# A helical minibinder against a bacterial FtsH-like protein

The target was a bacterial cell division protease FtsH-like protein, possibly a single domain of it: MYDYLIVTHIPAFYKINLYNELNKKLNIFVIFIASDTDEKRSNDFSNLANANFKYKVLFDGNFQSRNIFINISNINKMLKILKFKRLIVSGWDLIEFWYLVFSNKKIKNYLTLESTIIESSHKNIKGFIKKIFLSRISTVFASGQLHLQLLNVLNYLGNVKVTKGVGIINKPSYEIIEKEYNKNFLYIGRLSSVKNLEMMVTVFNELPEFSLTIIGDGSQKNMLQNIANSNIMFKNSINNNMLKAEFLNHDIFILPSLSEPWGLVIEESLYFGLPVIISKNCGASELISNGVNGYIFNPKDKKGLKNIILNIDQSTYQNLIDGVSKFSLQQKDKEQVNTYL

The starting minibinder had 94 residues: DEPPELMIEIMREMMKALKNAGALQKVSDEVRRRRRRRRDEDGDDDDDDDDDDDEIEELLETLKMYAKRHPKHNPRLLELVERLERLLEEEERR

Modelled complex:
């Protein structure tokens, strides 16, 4: 008898880390819809070798190429054998999730909601479809406040638990080094329009005393390189072992996204001791207190971002790194795990 | 007829159709190709956008096409899908 049967897209490293912690306190079985994804990710994004829980992968290949009906047939066979108290589905985007919640008793159906009110279509027909799905859900794990707002506009009346996270990041050891503020800013992520990087580049073009390193790839890379002044450097996507060095070699992480369902890179930045300047539309922005471990800004307010950057000096920077050092990701992870109990 | 109950019945009829999984998969592949062509003709090529909440609409289109091609096997499936689609259209007009 499993406490949870969990069904999720792929074995992402932060999900595996979370499930390992759950498996210390609960008996879980995990079904991964596929083993991988076509999306540009680091080579170590998916790694089942570290899984300490029982699992099954339905489709060995890229998620986008899966045969949905074979997956549903295999799920149905497994449901005849597996005995579980509660079912967790990881969204409303997959037919497998729909099949599961409409084939299982409502009282046993739990949803992990990682969509926010910012990016999720919740009006008109698309909102009505999501309400049909939610009518079969007795409990929702909402990642944060922006996710709770989506449930509110969809009029969800069932039980809600806020996890304050979407998983658990890797925590490689590193040497703590005293930092001087050298005005070196860092962005790591995809180079797409939703990340709002054109606005950020425009701000740093006006601030030649500040440097910005942009690490990643995406549809906007060439355009951004063409408009960027000499204080802005671009680097290709890197492996996780190189991420540590980049965090340690920069002063402040910046994520100006128009929409960001959570933003695990915010947690990574805080782990490596960097204060953050992030959009209020990031799900993980609730981890930030202005002037303590970073700053939150309106992603459409270019002047606001510029003023935040200009007002950070050696003294305020020291206060920020002190605030980051007092932020406990270990406590946040423990509280996240406890929402499942 | 409540939409959640209709969806339950649609899922039951889909499981019966899985006796002919090869035919169902062929229809599914055709519907996917048609939906990709419609998106390409609209000029929407931003593949960074995770808005694949269209999978249920794709499923309904697939089941409808399958039911029309195999009327003897699943006569109730077409009725159920068309009833749900009418309820969805009715809601869209509000």
């Amino acid at each position: 008898m499993y406490d949870y049967l969990i069904v999720t897209h792929i074995p992402a490293f932060y999900k595996i880390n979370l499930y390992n912690e759950l498996n210390k306190k609960l008996n879980i079985f995990v079904i991964f819809i596929a083993s991988d994804t076509d999306e540009k990710r680091s080579n170590d994004f998916s790694n089942l070798a570290n899984a300490n829980f029982k699992y099954k992968v339905l489709f060995d290949g890229n998620f986008q190429s899966r045969n949905i009906f074979i997956n549903i047939s295999n799920i149905n066979k497994m449901l005849k054998i597996l005995k579980f108290k509660r079912l967790i589905v990881s969204g409303w985007d997959l037919i497998e999730f729909w099949y599961l919640v409409f084939s299982n008793k409502k009282i046993k159906n739990y949803l992990t909601l990682e969509s926010t009110i910012i990016e999720s279509s919740h009006k008109n027909i698309k909102g009505f479809i999501k309400k049909i799905f939610l009518s079969r859900i007795s409990t929702v794990f909402a990642s944060g406040q922006l996710h709770l707002q989506l449930l509110n506009v969809l009029n969800y009346l069932g039980n809600v638990k806020v996890t304050k996270g979407v998983g658990i990041i890797n925590k490689p050891s590193y040497e703590i080094i005293e930092k001087e503020y050298n005005k070196n800013f860092l962005y790591i992520g995809r180079l797409s329009s939703v990340k709002n990087l054109e606005m950020m580049v425009t701000v740093f073009n006006e601030l030649p005393e500040f440097s910005l390193t942009i690490i990643g790839d995406g549809s906007q890379k060439n355009m951004l390189q063409n408009i960027a002044n000499s204080n802005i450097m671009f680097k290709n996507s890197i492996n996780n072992n190189m991420l540590k060095a980049e965090f340690l070699n920069h002063d402040i992480f910046i994520l100006p996204s128009l929409s960001e369902p959570w933003g695990l890179v915010i947690e990574e930045s805080l782990y490596f001791g960097l204060p953050v300047i992030i959009s209020k539309n990031c799900g993980a922005s609730e981890l930030i207190s202005n002037g303590v471990n970073g700053y939150i800004f309106n992603p459409k307010d270019k002047k606001g971002l510029k003023n935040i950057i200009l007002n950070i000096d050696q003294s305020t920077y020291q206060n920020l790194i002190d605030g980051v050092s007092k932020f406990s990701l270990q406590q946040k992870d423990k509280e996240q795990v406890n929402t499942y109990l | 007829d409540e939409p959640p109950e209709l969806m339950i019945e649609i899922m039951r009829e889909m499981m019966k159709a899985l006796k002919n999984a090869g035919a169902l998969q062929k229809v599914s592949d055709e519907v996917r190709r048609r939906r990709r062509r419609r998106r390409d003709e609209d000029g929407d090529d931003d593949d960074d956008d995770d808005d694949d909440d269209d999978e249920i609409e794709e499923l309904l289109e697939t089941l409808k096409m399958y039911a029309k091609r195999h009327p003897k096997h699943n006569p109730r499936l077409l009725e159920l899908v068309e009833r749900l689609e009418r309820l969805l259209e009715e809601e869209e007009r509000r």

The site was largely helical and hydrophobic, taking in target Phe69, Ile72, Ile95, Trp98, Tyr99, Phe102 and Phe128, along with the basic Arg66, Lys126 and Lys130. Binder helix 1 presented a face rich in methionine, helices 2 and 3 met target Phe69, and helix 4 reached target Phe128.

All structures and binding outcomes were computed, and none was measured. Each variant was made from and compared with the best design so far, called the reference, initially the starting design. Replaced residues always belong to the binder, and their contact partners to the target.

## Helix 1 and the surroundings of target Phe69

The first variant changed leucine 24 to tyrosine and leucine 59 to arginine. Both leucines had touched target Phe69, and Leu59 also Ile95. The predicted effect on binding was strongly detrimental. The binder shifted, and Tyr24 kept Phe69 while Arg59 kept only Ile95. A charge probably suited this hydrophobic patch poorly, although the replacements were not tested separately.

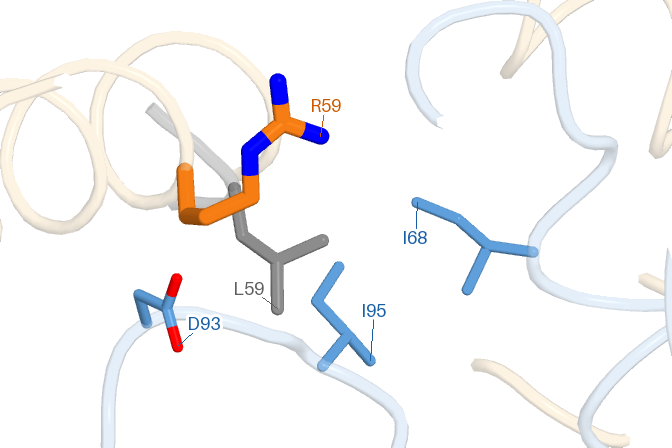
Binder leucine 59 (gray) to arginine (orange) near target Ile68, Asp93 and Ile95 (blue), with the old binder laid onto the new pose. These views use one predicted model apiece and draw its polar contacts as dashes; the text counts only contacts that most of the models share.

Isoleucine 8, which lay against target Phe102, was changed to phenylalanine. In the reference, this replacement seemed inconsequential for predicted binding. Phe8 kept the same partner, suggesting room for a ring but little need for one.

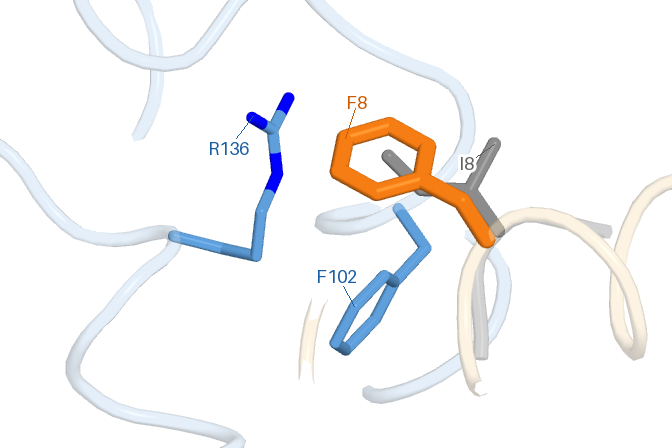
Isoleucine 8 to phenylalanine, with target Phe102 and Arg136.

Isoleucine 8 to proline was combined with leucine 59 to tyrosine, altering the partners of target Phe102 and of Phe69 and Ile95, respectively. With both present, the binder's hold was expected to loosen greatly. Those contacts survived, but the pose moved and binder Glu55 stopped packing against target Asp93 and Ile95. Proline may have disturbed helix 1, or the tyrosine hydroxyl may have been costly to bury.

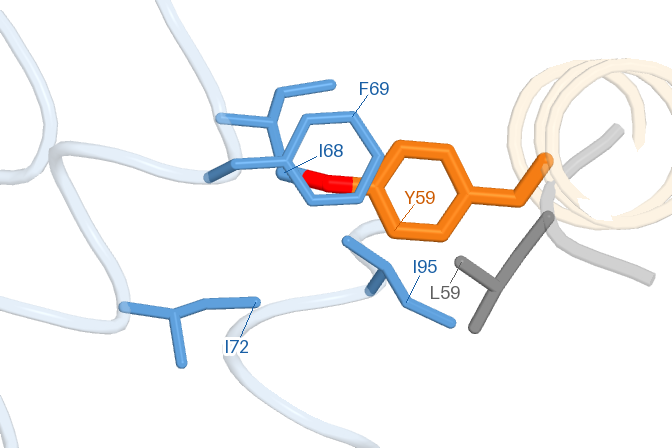
Leucine 59 to tyrosine, with target Ile68, Phe69, Ile72 and Ile95.

Another variant changed methionine 11 to glutamine and leucine 24 to alanine. Met11 had rested on target Trp98 and Tyr99, and Leu24 on Phe69. The computed effect on binding was severely detrimental. Ala24 still reached Phe69, whereas Gln11 left Trp98 and touched Tyr99, Phe102 and Ser103. A polar amide was plausibly a poor substitute for methionine among aromatic rings.

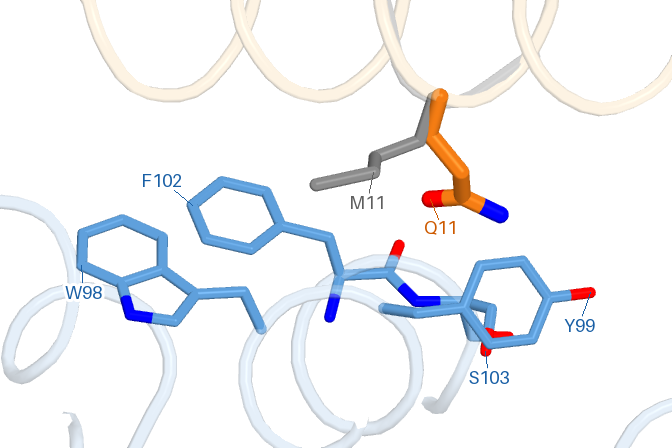
Methionine 11 to glutamine, with target Trp98, Tyr99, Phe102 and Ser103.

Leucine 24 to phenylalanine, beside target Phe69, came with aspartate 53 to glutamate, where Asp53 had formed salt bridges with Lys126 and Lys130. Placed in the reference, the pair appeared highly unfavorable to modelled binding. Phe24 retained Phe69, Glu53 bridged only Lys130, and binder Leu59 lost Phe69. The added ring may have crowded that patch, but its share of the loss was unresolved.

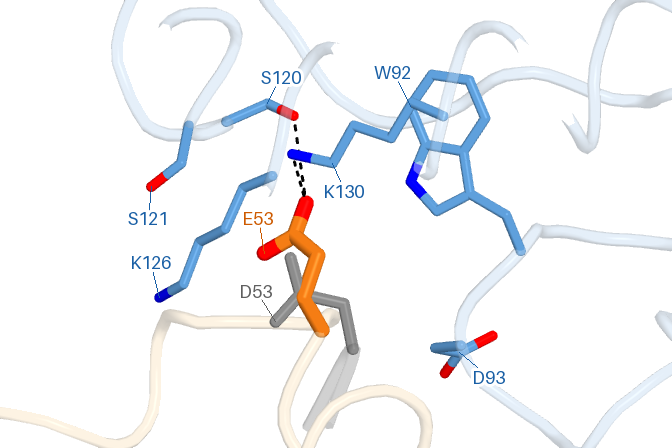
Aspartate 53 to glutamate, with target Trp92, Asp93, Lys126 and Lys130.

## Helix 4 and the acidic loop

Glutamate 91, which leaned on target Phe128 from helix 4, was changed to phenylalanine. With this ring present, the hold was predicted to weaken sharply. The binder could no longer be placed reliably on the target, so no contacts explained why a plausible aromatic pairing fared this way.

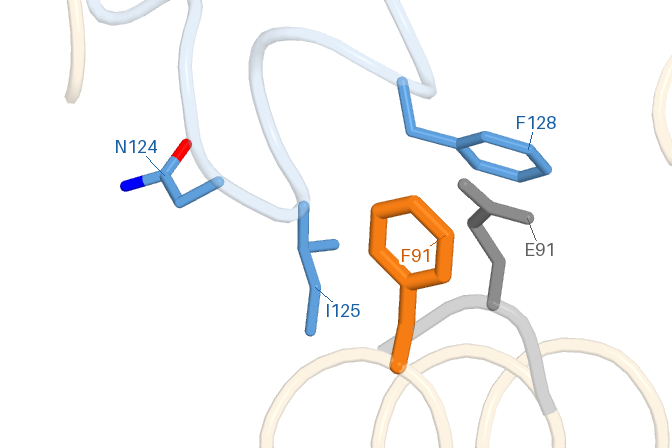
Glutamate 91 to phenylalanine, with target Asn124, Ile125 and Phe128.

Aspartate 46 to tyrosine altered a loop residue with no consistent partner. Its effect on predicted binding was neutral. In a shifted pose, Tyr46 grazed target Arg190. Binder Asp47 formed a salt bridge with that arginine, perhaps offset by binder Asp48 approaching the like-charged target Glu39 and binder Asp53 losing Lys126.

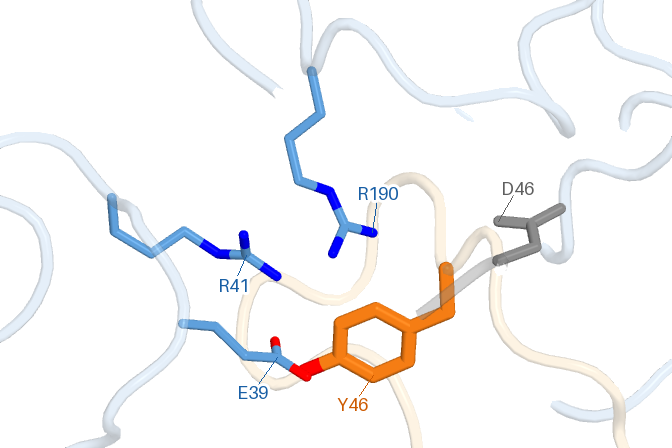
Aspartate 46 to tyrosine near target Glu39, Arg41 and Arg190, with the old binder laid onto the new pose.

## The methionine face and helix 3

Methionine 7, nestled against target Trp98 and Phe102, was changed to glutamine. This replacement seemed very unfavorable to the reference's computed binding. No dependable pose emerged, but the two rings probably offered an amide little compensation for leaving water.

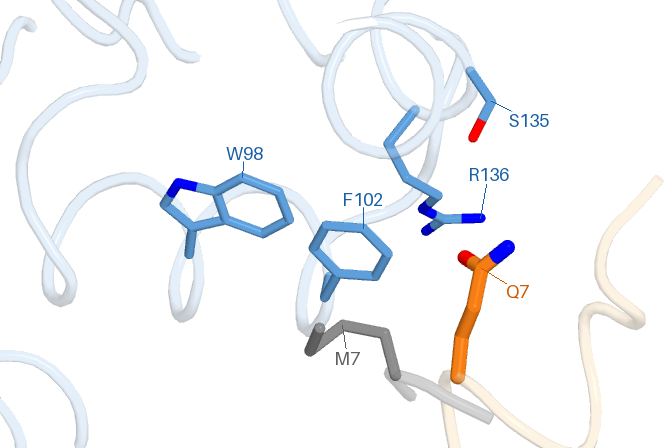
Methionine 7 to glutamine near target Trp98, Phe102, Ser135 and Arg136, with the variant laid onto the earlier pose.

Methionine 7 to threonine, at the same rings, was paired with methionine 15 to leucine, where Met15 had touched target Asn76 and Tyr99. Given both replacements, the binder's grip was expected to hold. Thr7 retained both rings, and Leu15 kept only Asn76. Position 7 evidently did not require methionine; threonine's methyl group may have supplied packing that glutamine could not.

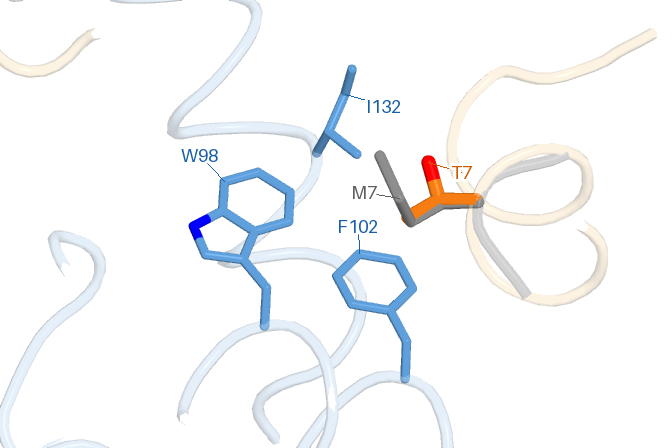
Methionine 7 to threonine, with target Trp98, Phe102 and Ile132.

The next variant changed leucine 18 to phenylalanine and aspartate 52 to glutamate. Leu18 had contacted target Phe69, while Asp52 only brushed Asp93. The modelled effect on binding was detrimental. Phe18 added Ile72, and Glu52 gained hydrogen bonds to Trp92, Ser115 and Ser120 and a salt bridge with Lys130. Other helix 3 contacts were lost, however, and the new bonds may not have repaid the cost of burying a carboxylate.

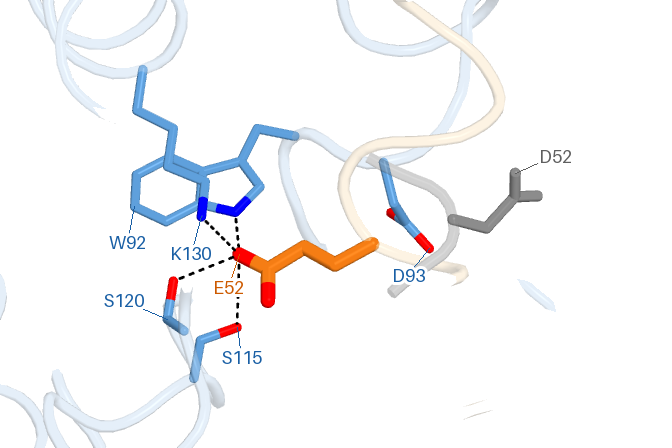
Aspartate 52 to glutamate, with target Trp92, Asp93, Ser115, Ser120 and Lys130.

Methionine 14 to isoleucine accompanied glutamate 57 to arginine. Met14 had touched target Phe69 and Ile72, and Glu57 had touched Ile129. In the reference, the combination looked strongly unfavorable to predicted binding. Neither new residue held a steady contact, and the binder slid, carrying its Met7 from target Trp98 and Phe102 to Phe128 and Ile132. Isoleucine's shorter reach or a positive charge near the target's lysines could have been responsible.

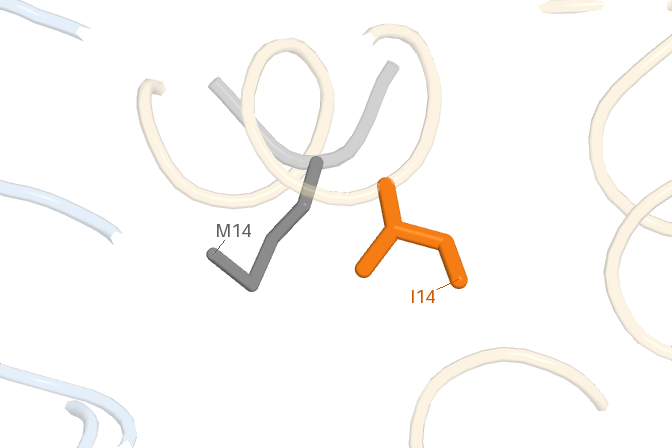
Methionine 14 to isoleucine, with the old binder laid onto the new pose and no target residue drawn.

Leucine 59, in contact with target Phe69 and Ile95, was changed to phenylalanine. With Phe59 present, the hold was predicted to tighten, and this variant became the reference. The partners were unchanged, so the ring probably filled the space between them better, without arginine's charge or tyrosine's hydroxyl.

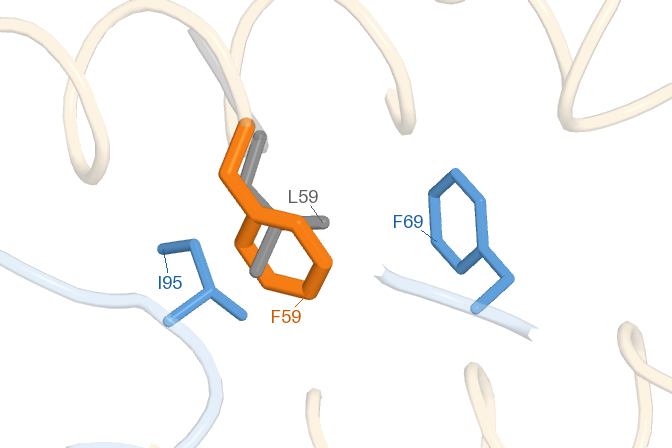
Leucine 59 to phenylalanine, with target Phe69 and Ile95.

Aspartate 52 to leucine was then combined with aspartate 53 to valine. In this reference, Asp52 skimmed target Asp93 and Asp53 rested against Lys126. The computed effect on binding was favorable, and both replacements were carried forward. Leu52 settled among Trp92, Trp98, Ile129 and Lys130, while Val53 kept Lys126. The pose shifted, and binder Gln25 gained hydrogen bonds to the target backbone. Burial of the leucine was a likely contributor, although neither replacement was tested alone.

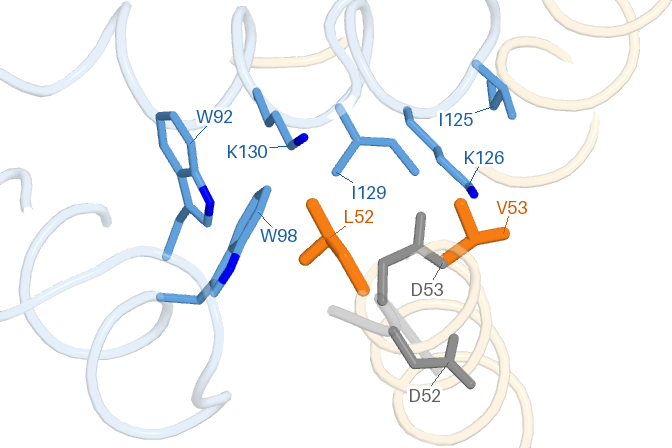
Aspartate 52 to leucine and aspartate 53 to valine near target Trp92, Trp98, Lys126, Ile129 and Lys130, with the old binder laid onto the new pose.

## The flanks of helices 1 and 2

Isoleucine 8 to lysine came with valine 31 to leucine. Ile8 now lay against target Arg136, and Val31 had no regular partner. Added to the reference, the pair seemed unfavorable to modelled binding and was not kept. Leu31 also lacked a partner, whereas Lys8 put a positive charge near Arg136, making repulsion a reasonable but unproven explanation.

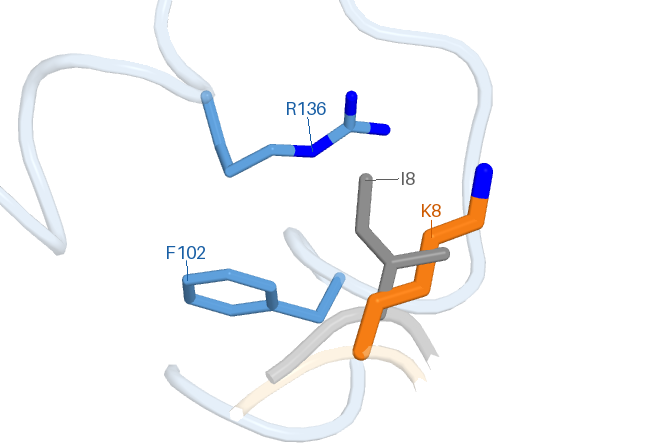
Isoleucine 8 to lysine, with target Phe102 and Arg136.

Proline 3, which touched target Phe128 and Ile132, was changed to alanine. With Ala3 present, the hold was expected to stay about the same, and the reference stood. Both contacts persisted, suggesting that a small nonpolar side chain sufficed.

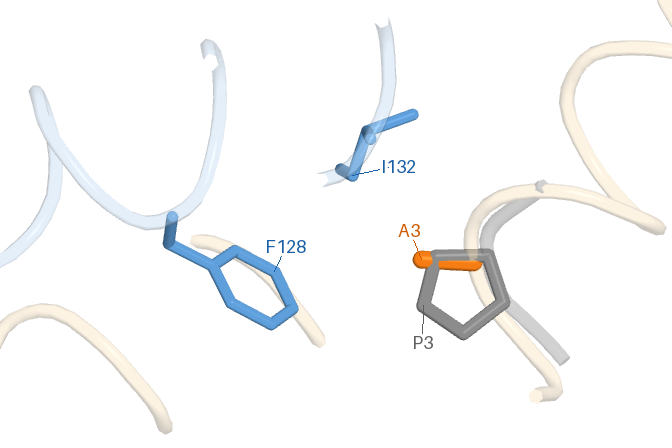
Proline 3 to alanine, with target Phe128 and Ile132.

Leucine 24 to alanine was tried alone, at the contact with target Phe69. Its predicted effect on binding was neutral, and leucine was retained. Ala24 still touched the ring. This tolerance pointed to binder Gln11 as the liability in the earlier pairing, although the reference had since changed.

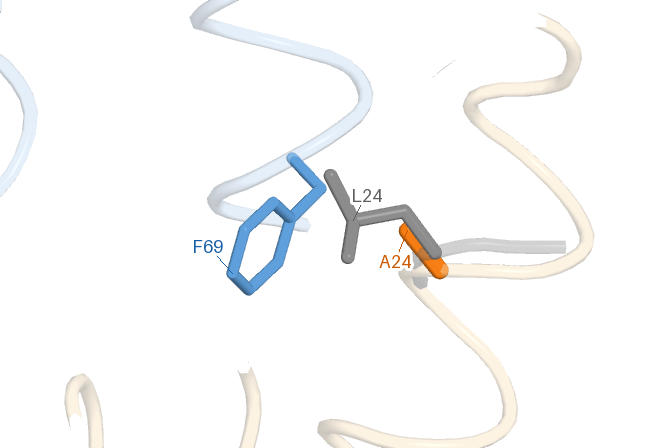
Leucine 24 to alanine, with target Phe69.

## The interface as a whole

The best design carried leucine 59 to phenylalanine, aspartate 52 to leucine and aspartate 53 to valine. It was predicted to bind far better than the starting design, through a confidently modelled interface.

Its sequence was: DEPPELMIEIMREMMKALKNAGALQKVSDEVRRRRRRRRDEDGDDDDDDDDLVDEIEEFLETLKMYAKRHPKHNPRLLELVERLERLLEEEERR

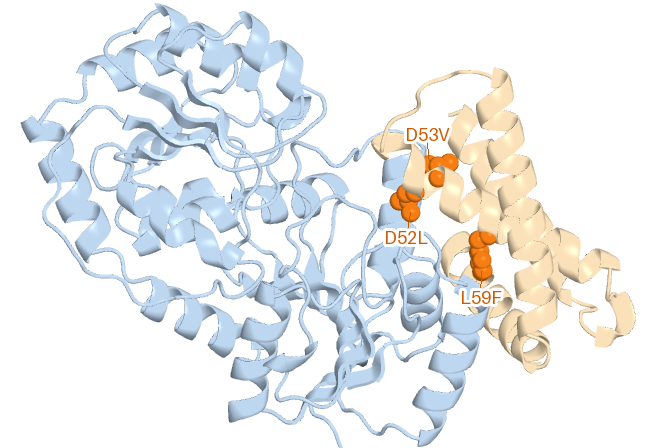
The final complex, with the target pale blue, the binder pale orange and the side chains that differ from the start as orange spheres.

The predictions favored nonpolar packing from binder helix 3: phenylalanine at 59 against target Phe69 and Ile95, and leucine at 52 against target Trp92 and Trp98, together with valine at 53. On binder helix 1, they supported keeping Met11 and Met14 on the aromatic surface, and a side chain at 7 able to pack against target Trp98 and Phe102. They also preferred glutamate to phenylalanine at binder position 91, while positions 3 and 24 accepted alanine.

The predictions argued against glutamine at binder position 7. On the weaker evidence of paired replacements, they also discouraged glutamine at 11, proline or lysine at 8, aromatic rings at 24, glutamate at 52, arginine at 57, and arginine or tyrosine at 59.